Interviewer: How does a small protein grip a surface where greasy side chains lie among acidic loops and exposed backbone? That is the problem at this site on RaiA, the ribosome-associated translation inhibitor from Vibrio.

The target sequence is: MIKINSNSLEVTDAIRAHADKVIGKISEHFHMDSANISYSAEGSQFKAVIEFRSGKLQATGTATDHDLYKALTDSANKVERQLKDQKEKSL

The starting minibinder, 64 residues long, is: MNDSNLSPRQRAIAILYRRSLKRHARNPDSEDAGFAAQNAREIARFYGKRSPRAAREYRRIIAQ

Backbone model:
């Protein structure tokens, strides 16, 4: 289940579609039990926070960028790295 | 004299969306450019439901 929220920005269909794309890339390597996406405008940048859960693995990625879509992508990349690191440590 | 129909926060956010659109102008056929363009249209429609003047101001800002 993907949940998207923001206190400061309208959650558009475009943002939902991009979020589906970046979460889909993580799901190629880790099954998704849940994903929570928060985003906001902070100062002169966008901030994105992604929380992703896969069984006992859980990761949270945070990024900021002048471009909302890059912030979401960077957050997703951090989530995937954390999940890979957790998987390696559990072995 | 400047009787804006957007709050200062709404104007600041519009400027952020303008930067995103300009960044993606180099690759207008890319998926991310499509998302950015669609987002801009959806926000303008959203403002237009409440205030046509706010929608016009938003469109003016993002076009600069």

Designer: It has to cover the nonpolar patches while offering partners to polar groups that lose their water. Here the binder's first and second helices face the target. Every statement about binding comes from a computed assessment of a modelled interface, so neither structures nor outcomes are measured.

Interviewer: Take each binder mutant against the best design so far. What comes of Ser20→Lys, Arg23→Asn, Asp32→Gln and Phe46→Met?

Designer: The mutant scores far below the start. The original residues reach the target's Asp67, Asp65, Lys21 and Glu10, respectively. Losing the salt bridges from binder positions 23 and 32 may matter, but the new contacts cannot be reliably modelled.

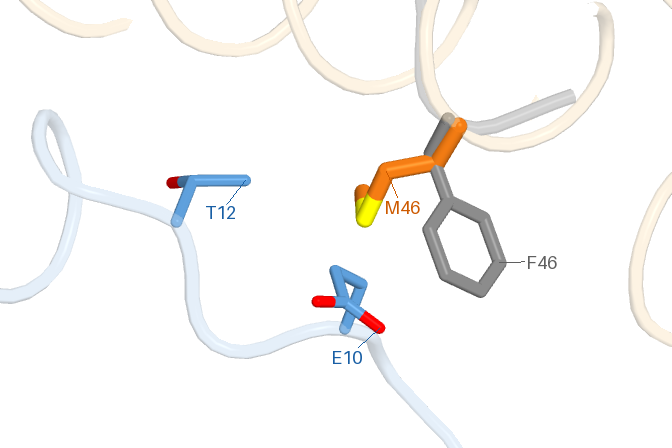
Phe46→Met is overlaid on the earlier pose near target Glu10 and Thr12, with the old side chain gray, the new one orange and target residues blue. The close-ups each come from a single predicted structure, whose polar contacts are dashed; the description keeps to bonds found in a majority of the models.

Interviewer: What about Leu16→Arg, Tyr17→Leu, Asn39→Asp and Pro52→Ser?

Designer: Predicted affinity decreases sharply, and no dependable binding arrangement emerges. Leu16 and Tyr17, on the binder's first helix, originally lie against target Phe46. Arginine probably suits that aromatic patch poorly, though its effect is not isolated.

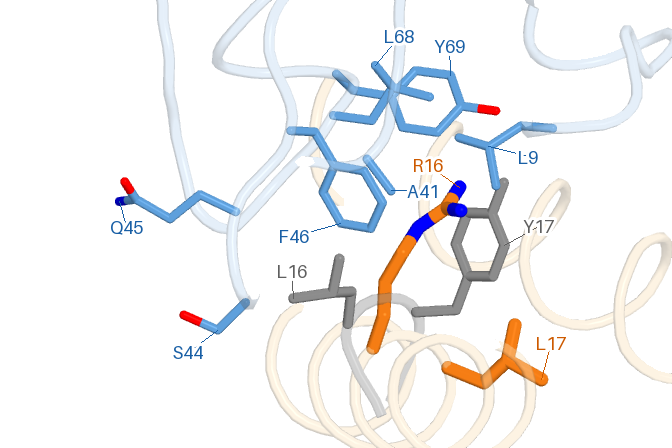
Leu16→Arg and Tyr17→Leu appear near target Leu9, Ser44 and Phe46.

Interviewer: And Arg23→Lys, Asp32→Gly, Phe46→Lys and Glu57→Met?

Designer: This ranks far higher, and all four replacements carry forward. Binder Lys23 keeps the salt bridge to target Asp65 without arginine's close approach to the like-charged Lys70. Binder Lys46 still rests against target Glu10 and adds a hydrogen bond to the Val11 backbone; a positive charge plausibly suits that acidic loop.

Binder Gly32 gives up a salt bridge and only grazes target Tyr69, while Met57, on the third helix, makes no lasting contact. Elsewhere, binder Ser20 gains a hydrogen bond to the target's His66 backbone, and binder Glu31 gains one to Tyr69. No single replacement can claim the credit.

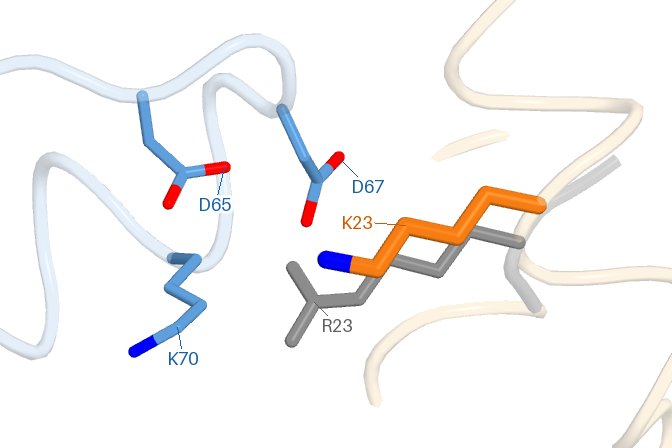
Arg23→Lys is shown with target Asp65, Asp67 and Lys70.

Interviewer: How do Lys23→Arg, Gly32→Asp, Gln38→Ala and Lys46→Tyr fare?

Designer: They are predicted to diminish binding greatly, leaving the binder's placement uncertain. Alanine shortens the side chain that meets target Ala14, and tyrosine may forfeit lysine's hydrogen bond to target Val11.

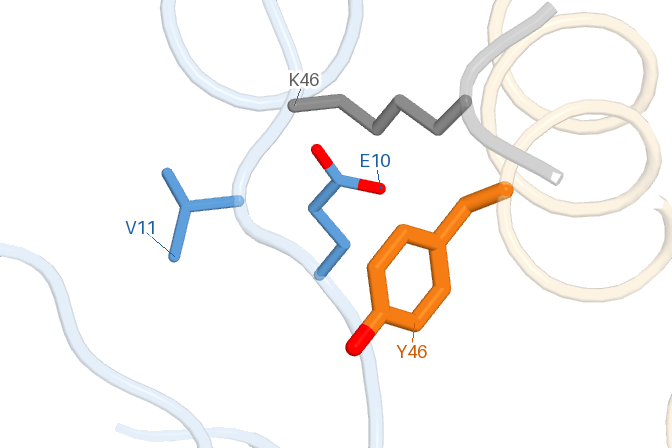
Lys46→Tyr is drawn beside target Glu10 and Val11.

Interviewer: What happens with Gln38→Phe and Glu42→Pro, on the second helix?

Designer: The pair ranks far lower, without a trustworthy model of the complex. Binder Glu42 ordinarily hydrogen-bonds to the backbone of target Asp13 and Ala14, where a helix begins and a carboxylate can cap it. Proline cannot do that and may also distort the binder's helix.

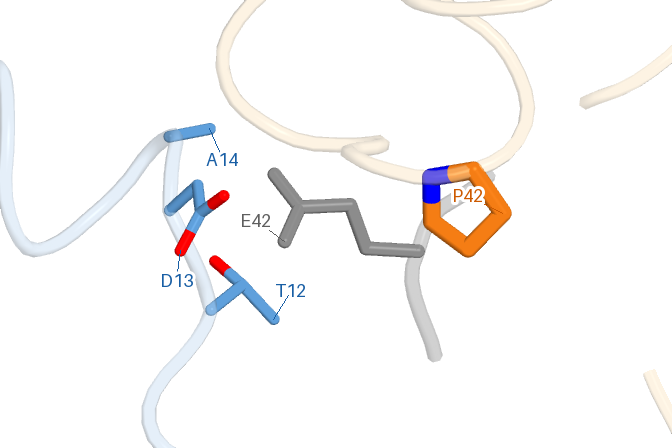
Glu42→Pro appears with target Thr12, Asp13 and Ala14.

Interviewer: And Gln38→Gly with Ile43→Glu?

Designer: Predicted affinity decreases steeply, and the new contacts are unclear. Binder Ile43 leans on target Glu10, so glutamate there could bring repulsion. Glycine removes the side chain touching target Ala14 and tends to loosen helices.

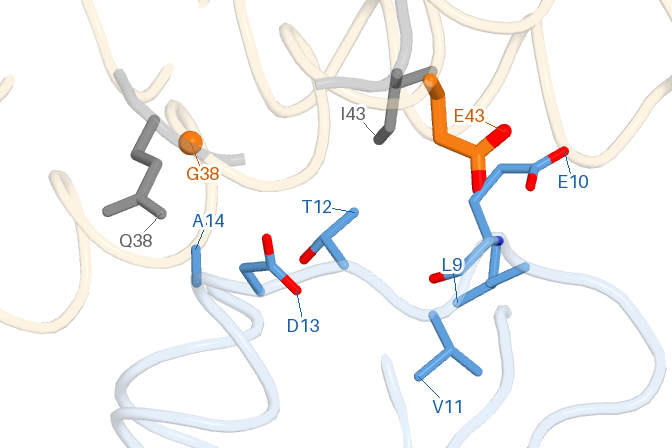
Gln38→Gly and Ile43→Glu are overlaid on the earlier pose near target Glu10 and Ala14.

Interviewer: What about Asn5→Thr in a loop and Gly34→Ile in the second helix?

Designer: This mutant scores above the best design so far, and both replacements stay. Neither position touches the target consistently, before or after, so contacts don't explain the gain. Replacing a helical glycine might steady the fold.

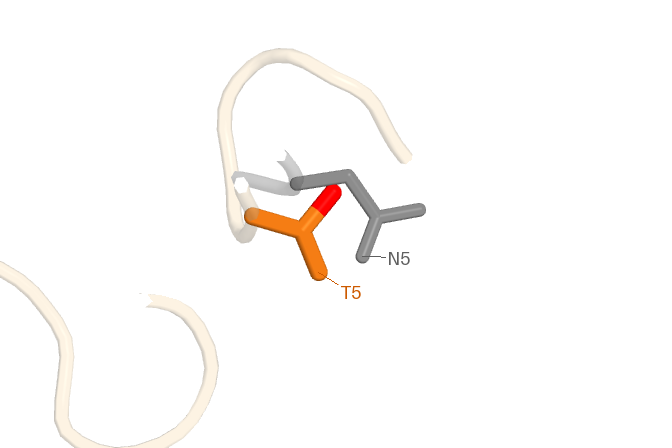
Asn5→Thr is shown with no target residue near enough to draw.

Interviewer: Where do Leu16→Lys, Glu42→Gly and Lys46→Arg rank?

Designer: Far lower, with no reliable docking. Lysine puts a charge where leucine covers target Phe46, and glycine removes the carboxylate that bonds to the target's Asp13 and Ala14 backbone. Either could be costly.

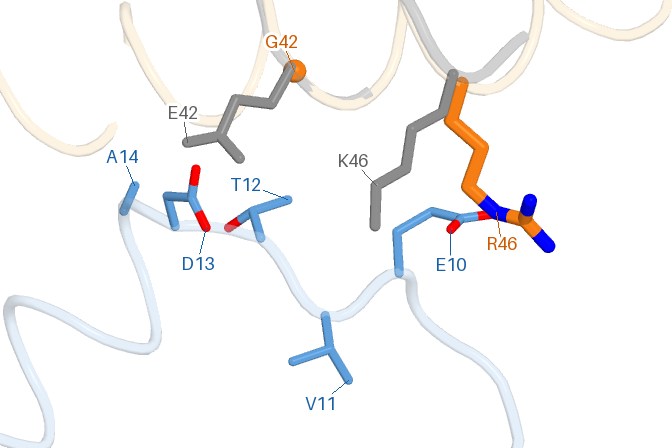
Lys46→Arg and Glu42→Gly are overlaid on the earlier pose along target Glu10 through Ala14.

Interviewer: What do Phe35→Tyr and Lys46→Tyr do?

Designer: Together they are predicted to diminish binding greatly. Phe35, on the binder's second helix, nestles among target Ala14, Ile15, His18, Leu68 and Tyr69. Tyrosine loses touch with His18 and Leu68, perhaps because its hydroxyl is awkward in a largely nonpolar pocket. The target's Val11 also loses its hydrogen bond from position 46, and Glu10 its contact with binder Ile43, so the cost may be shared.

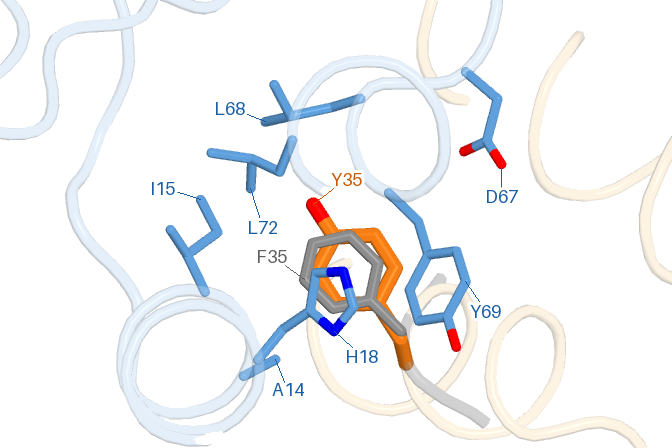
Phe35→Tyr is shown among target Ala14, Ile15, His18, Leu68 and Tyr69.

Interviewer: And Arg9→Asn with Tyr17→Ile, on the first helix?

Designer: That scores far below the best design so far, and its orientation is unresolved. The original residues touch target Ser8 and Phe46, respectively, and the shorter replacements may not reach.

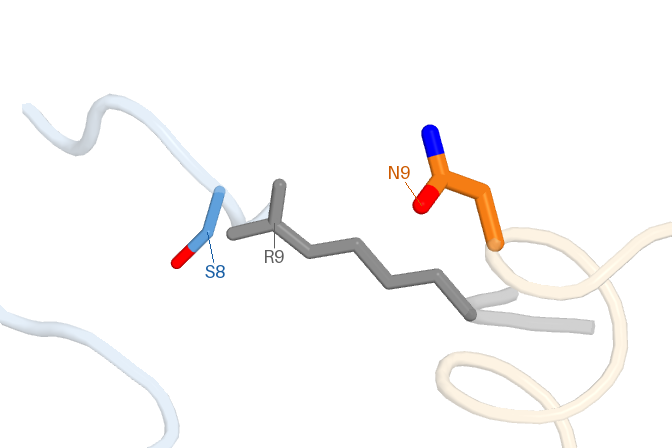
Arg9→Asn is overlaid on the earlier pose beside target Ser8.

Interviewer: How about Phe35→Met, Asn39→Met, Ile43→His and Lys46→Phe?

Designer: Expected affinity decreases sharply, with no convincing complex. The second helix loses its pocket-filling ring and the side chains that hydrogen-bond to target Thr12 and Val11. Methionine and phenylalanine cannot supply equivalent bonds, which may contribute.

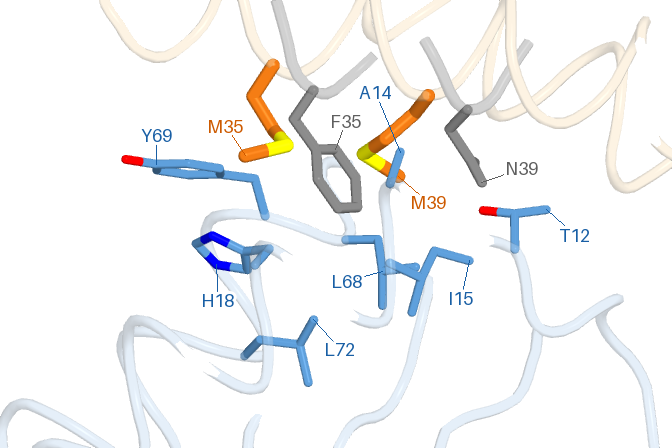
Phe35→Met and Asn39→Met appear near target Thr12, Ile15 and Tyr69.

Interviewer: What follows from Leu16→Met, Lys23→Arg and Glu31→Pro?

Designer: They are predicted to boost binding, and all three carry forward. Binder Met16 keeps leucine's contacts with target Ser44 and Phe46 and adds Ala41 and Gln45, suggesting that a longer, flexible nonpolar chain fits this surface.

There are trades, however. Binder Arg23 rests on target His66 instead of pairing with Asp65. Binder Pro31 still touches target Tyr69 but gives up the hydrogen bond to it and the salt bridge to Lys21. Binder Lys46 also loses its bond to target Val11. Broader packing may outweigh these losses, though no replacement is isolated.

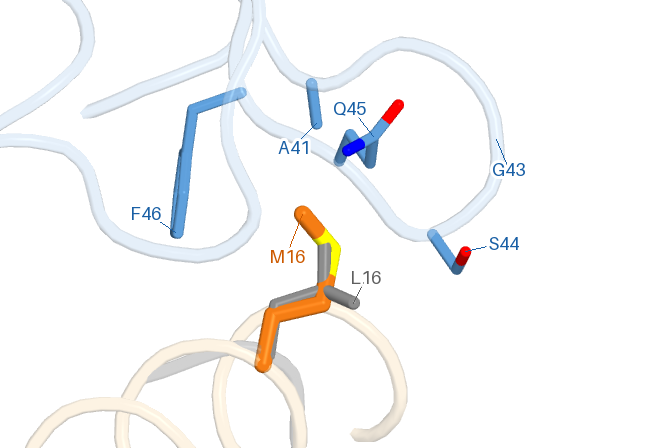
Leu16→Met is drawn with target Ala41, Ser44, Gln45 and Phe46.

Interviewer: What about Tyr17→Leu and Asn39→Asp as a pair?

Designer: They rank far lower, with no settled placement even though position 16 stays nonpolar. Leucine removes the ring against target Phe46, while aspartate puts a charge where a neutral amide hydrogen-bonds to target Thr12. Either or both could be responsible.

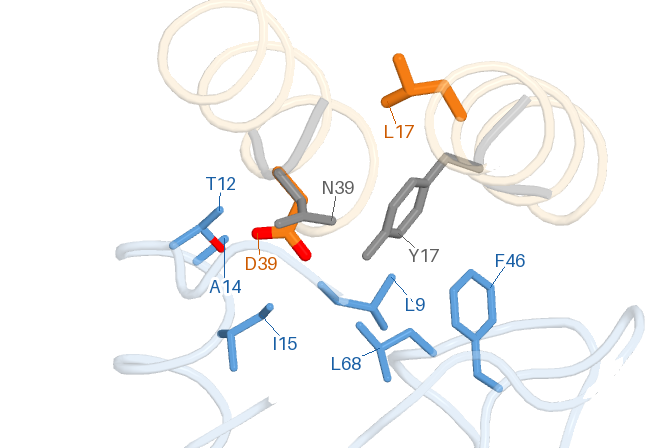
Asn39→Asp and Tyr17→Leu are overlaid on the earlier pose near target Thr12 and Phe46.

Interviewer: And Met16→Trp, His24→Glu, Gly32→Met and Phe35→Val?

Designer: Computed affinity decreases greatly, and the geometry is uncertain. Binder His24 hydrogen-bonds to target Asp67, which glutamate would probably repel. Tryptophan may crowd the patch around target Phe46, and valine may underfill the pocket by Leu68.

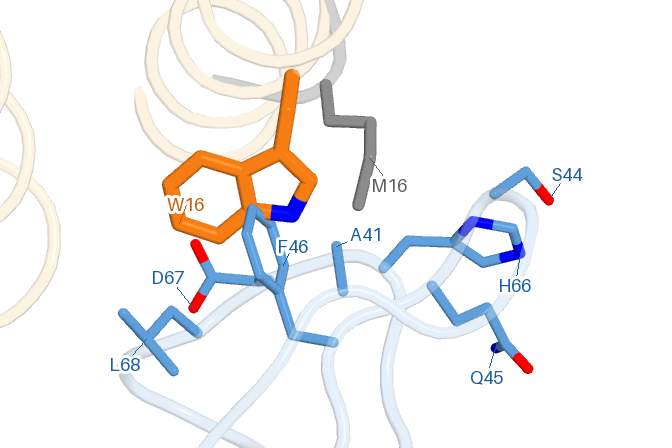
Met16→Trp is overlaid on the earlier pose near target Ser44, Phe46 and His66.

Interviewer: How do Ile13→Trp, Ser20→Lys, Arg23→Thr and Gly32→Leu compare?

Designer: They score far below the best design so far and yield no credible arrangement. The binder's small Ser20 bonds to target Asp67 and the His66 backbone, where lysine may be too long despite its attractive charge. Tryptophan also adds bulk where binder Ile13 meets target Leu9.

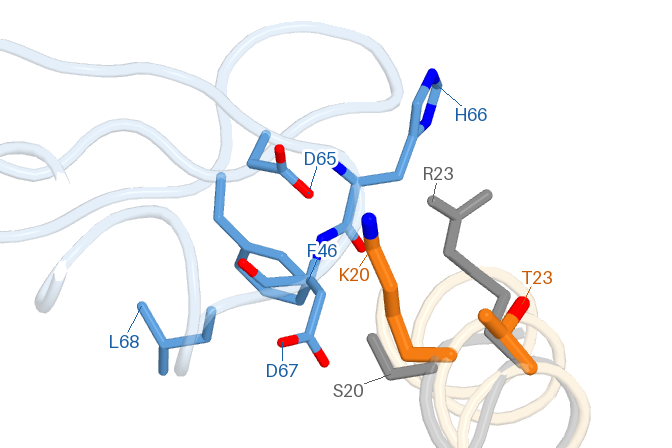
Ser20→Lys and Arg23→Thr are overlaid on the earlier pose near target Asp65, His66 and Asp67.

Interviewer: What of Tyr17→Ala, Ser20→Asp, Phe35→Ile and Glu42→Tyr?

Designer: This mutant ranks far lower, and its contacts cannot be assigned. Plausible causes include removing the rings at binder positions 17 and 35, losing the helix-capping glutamate, and placing an acid beside target Asp67.

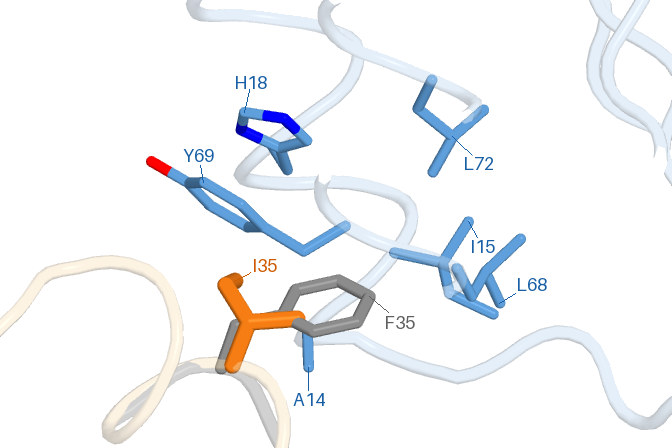
Phe35→Ile is overlaid on the earlier pose among target Ile15, His18, Leu68 and Tyr69.

Interviewer: And Thr5→Gly, Gly32→Thr and Ile43→Gln?

Designer: Predicted affinity decreases greatly. Yet binder Thr32 sits more fully against target Tyr69, and binder Gln43 keeps target Glu10 while adding Thr12. Binder Arg23 even gains a salt bridge to target Asp67, while position 5 still makes no steady contact. The contacts don't explain this result, a warning against simply tallying them.

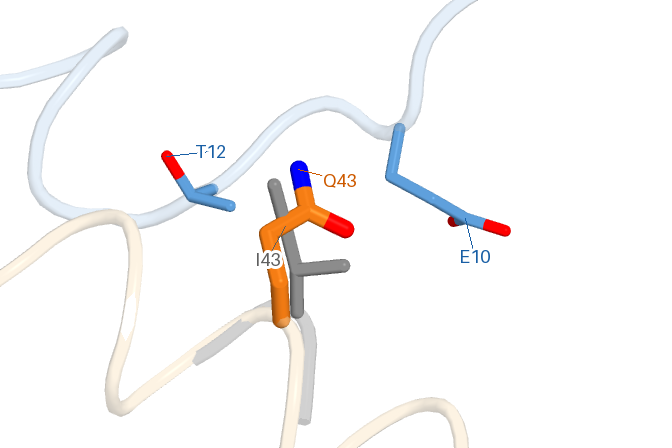
Ile43→Gln appears beside target Glu10 and Thr12.

Interviewer: What happens with Met16→Arg, Tyr17→Leu, Gly32→Asp and Asn39→Asp?

Designer: The combination is predicted to diminish binding severely, with no dependable pose. It contains the Tyr17→Leu and Asn39→Asp pair, already unfavorable without the others, so any extra cost of arginine near target Phe46 is unknown.

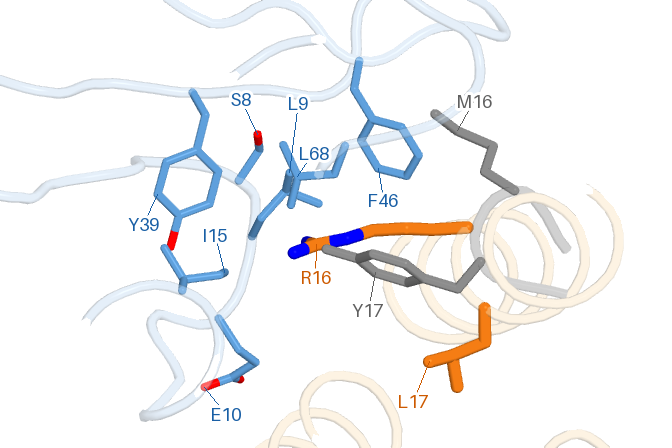
Met16→Arg and Tyr17→Leu are overlaid on the earlier pose near target Leu9, Phe46 and Leu68.

Interviewer: And Arg9→Gly with Met16→Ala?

Designer: The pair ranks far lower and cannot be placed with confidence. In the best design so far, binder Arg9 hydrogen-bonds to the target's Ala41 backbone, and binder Met16 covers the adjoining surface. Trimming both probably leaves that region poorly held.

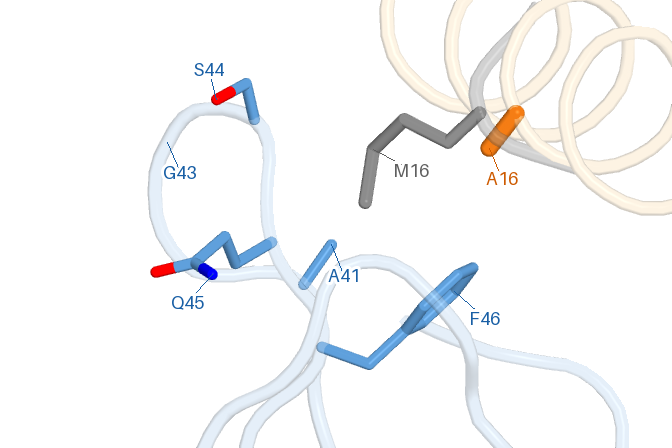
Met16→Ala is overlaid on the earlier pose near target Ala41, Ser44, Gln45 and Phe46.

Interviewer: Which design ranks highest overall?

Designer: The one carrying Asn5→Thr, Leu16→Met, Glu31→Pro, Asp32→Gly, Gly34→Ile, Phe46→Lys and Glu57→Met, with position 23 back at arginine. It scores far above the start, and its interface is predicted with confidence.

Its sequence is: MNDSTLSPRQRAIAIMYRRSLKRHARNPDSPGAIFAAQNAREIARKYGKRSPRAARMYRRIIAQ

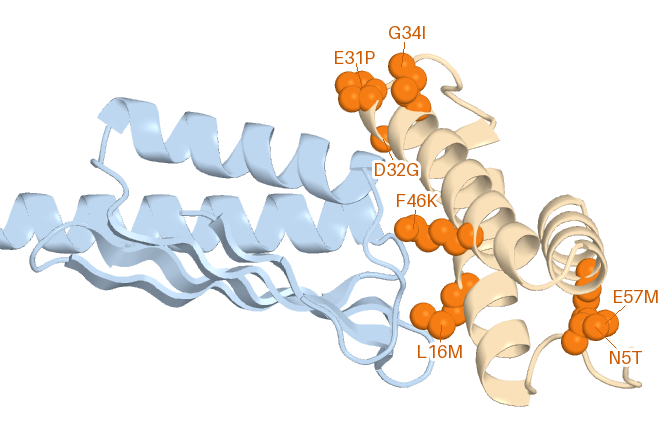
The final complex shows the target in pale blue and the binder in pale orange, with side chains that differ from the start as orange spheres.

Interviewer: So what does this target want from a binder?

Designer: The replacements come in groups, so individual preferences are inferences. On the binder's first helix, the predictions favor a flexible nonpolar residue at 16 and an aromatic one at 17 against target Phe46, with isoleucine at 13 against target Leu9. Around them go hydrogen-bonding side chains: arginine at 9 for the target's Ala41 backbone, and a small serine at 20 and histidine at 24 for target Asp67.

On the second helix, they favor phenylalanine at 35 in the pocket by target Ile15 and Leu68, a neutral amide at 39 for target Thr12, and glutamate at 42 for the backbone just beyond. Isoleucine at 43 and lysine at 46 cover target Glu10, and glycine at 32 accompanies every gain.

The predictions argue against charge or a large size change at 16, acids facing target Glu10 or Asp67, and removing the rings at 17 and 35. They favor close nonpolar packing bordered by well-placed hydrogen bonds, even at the expense of the starting salt bridges.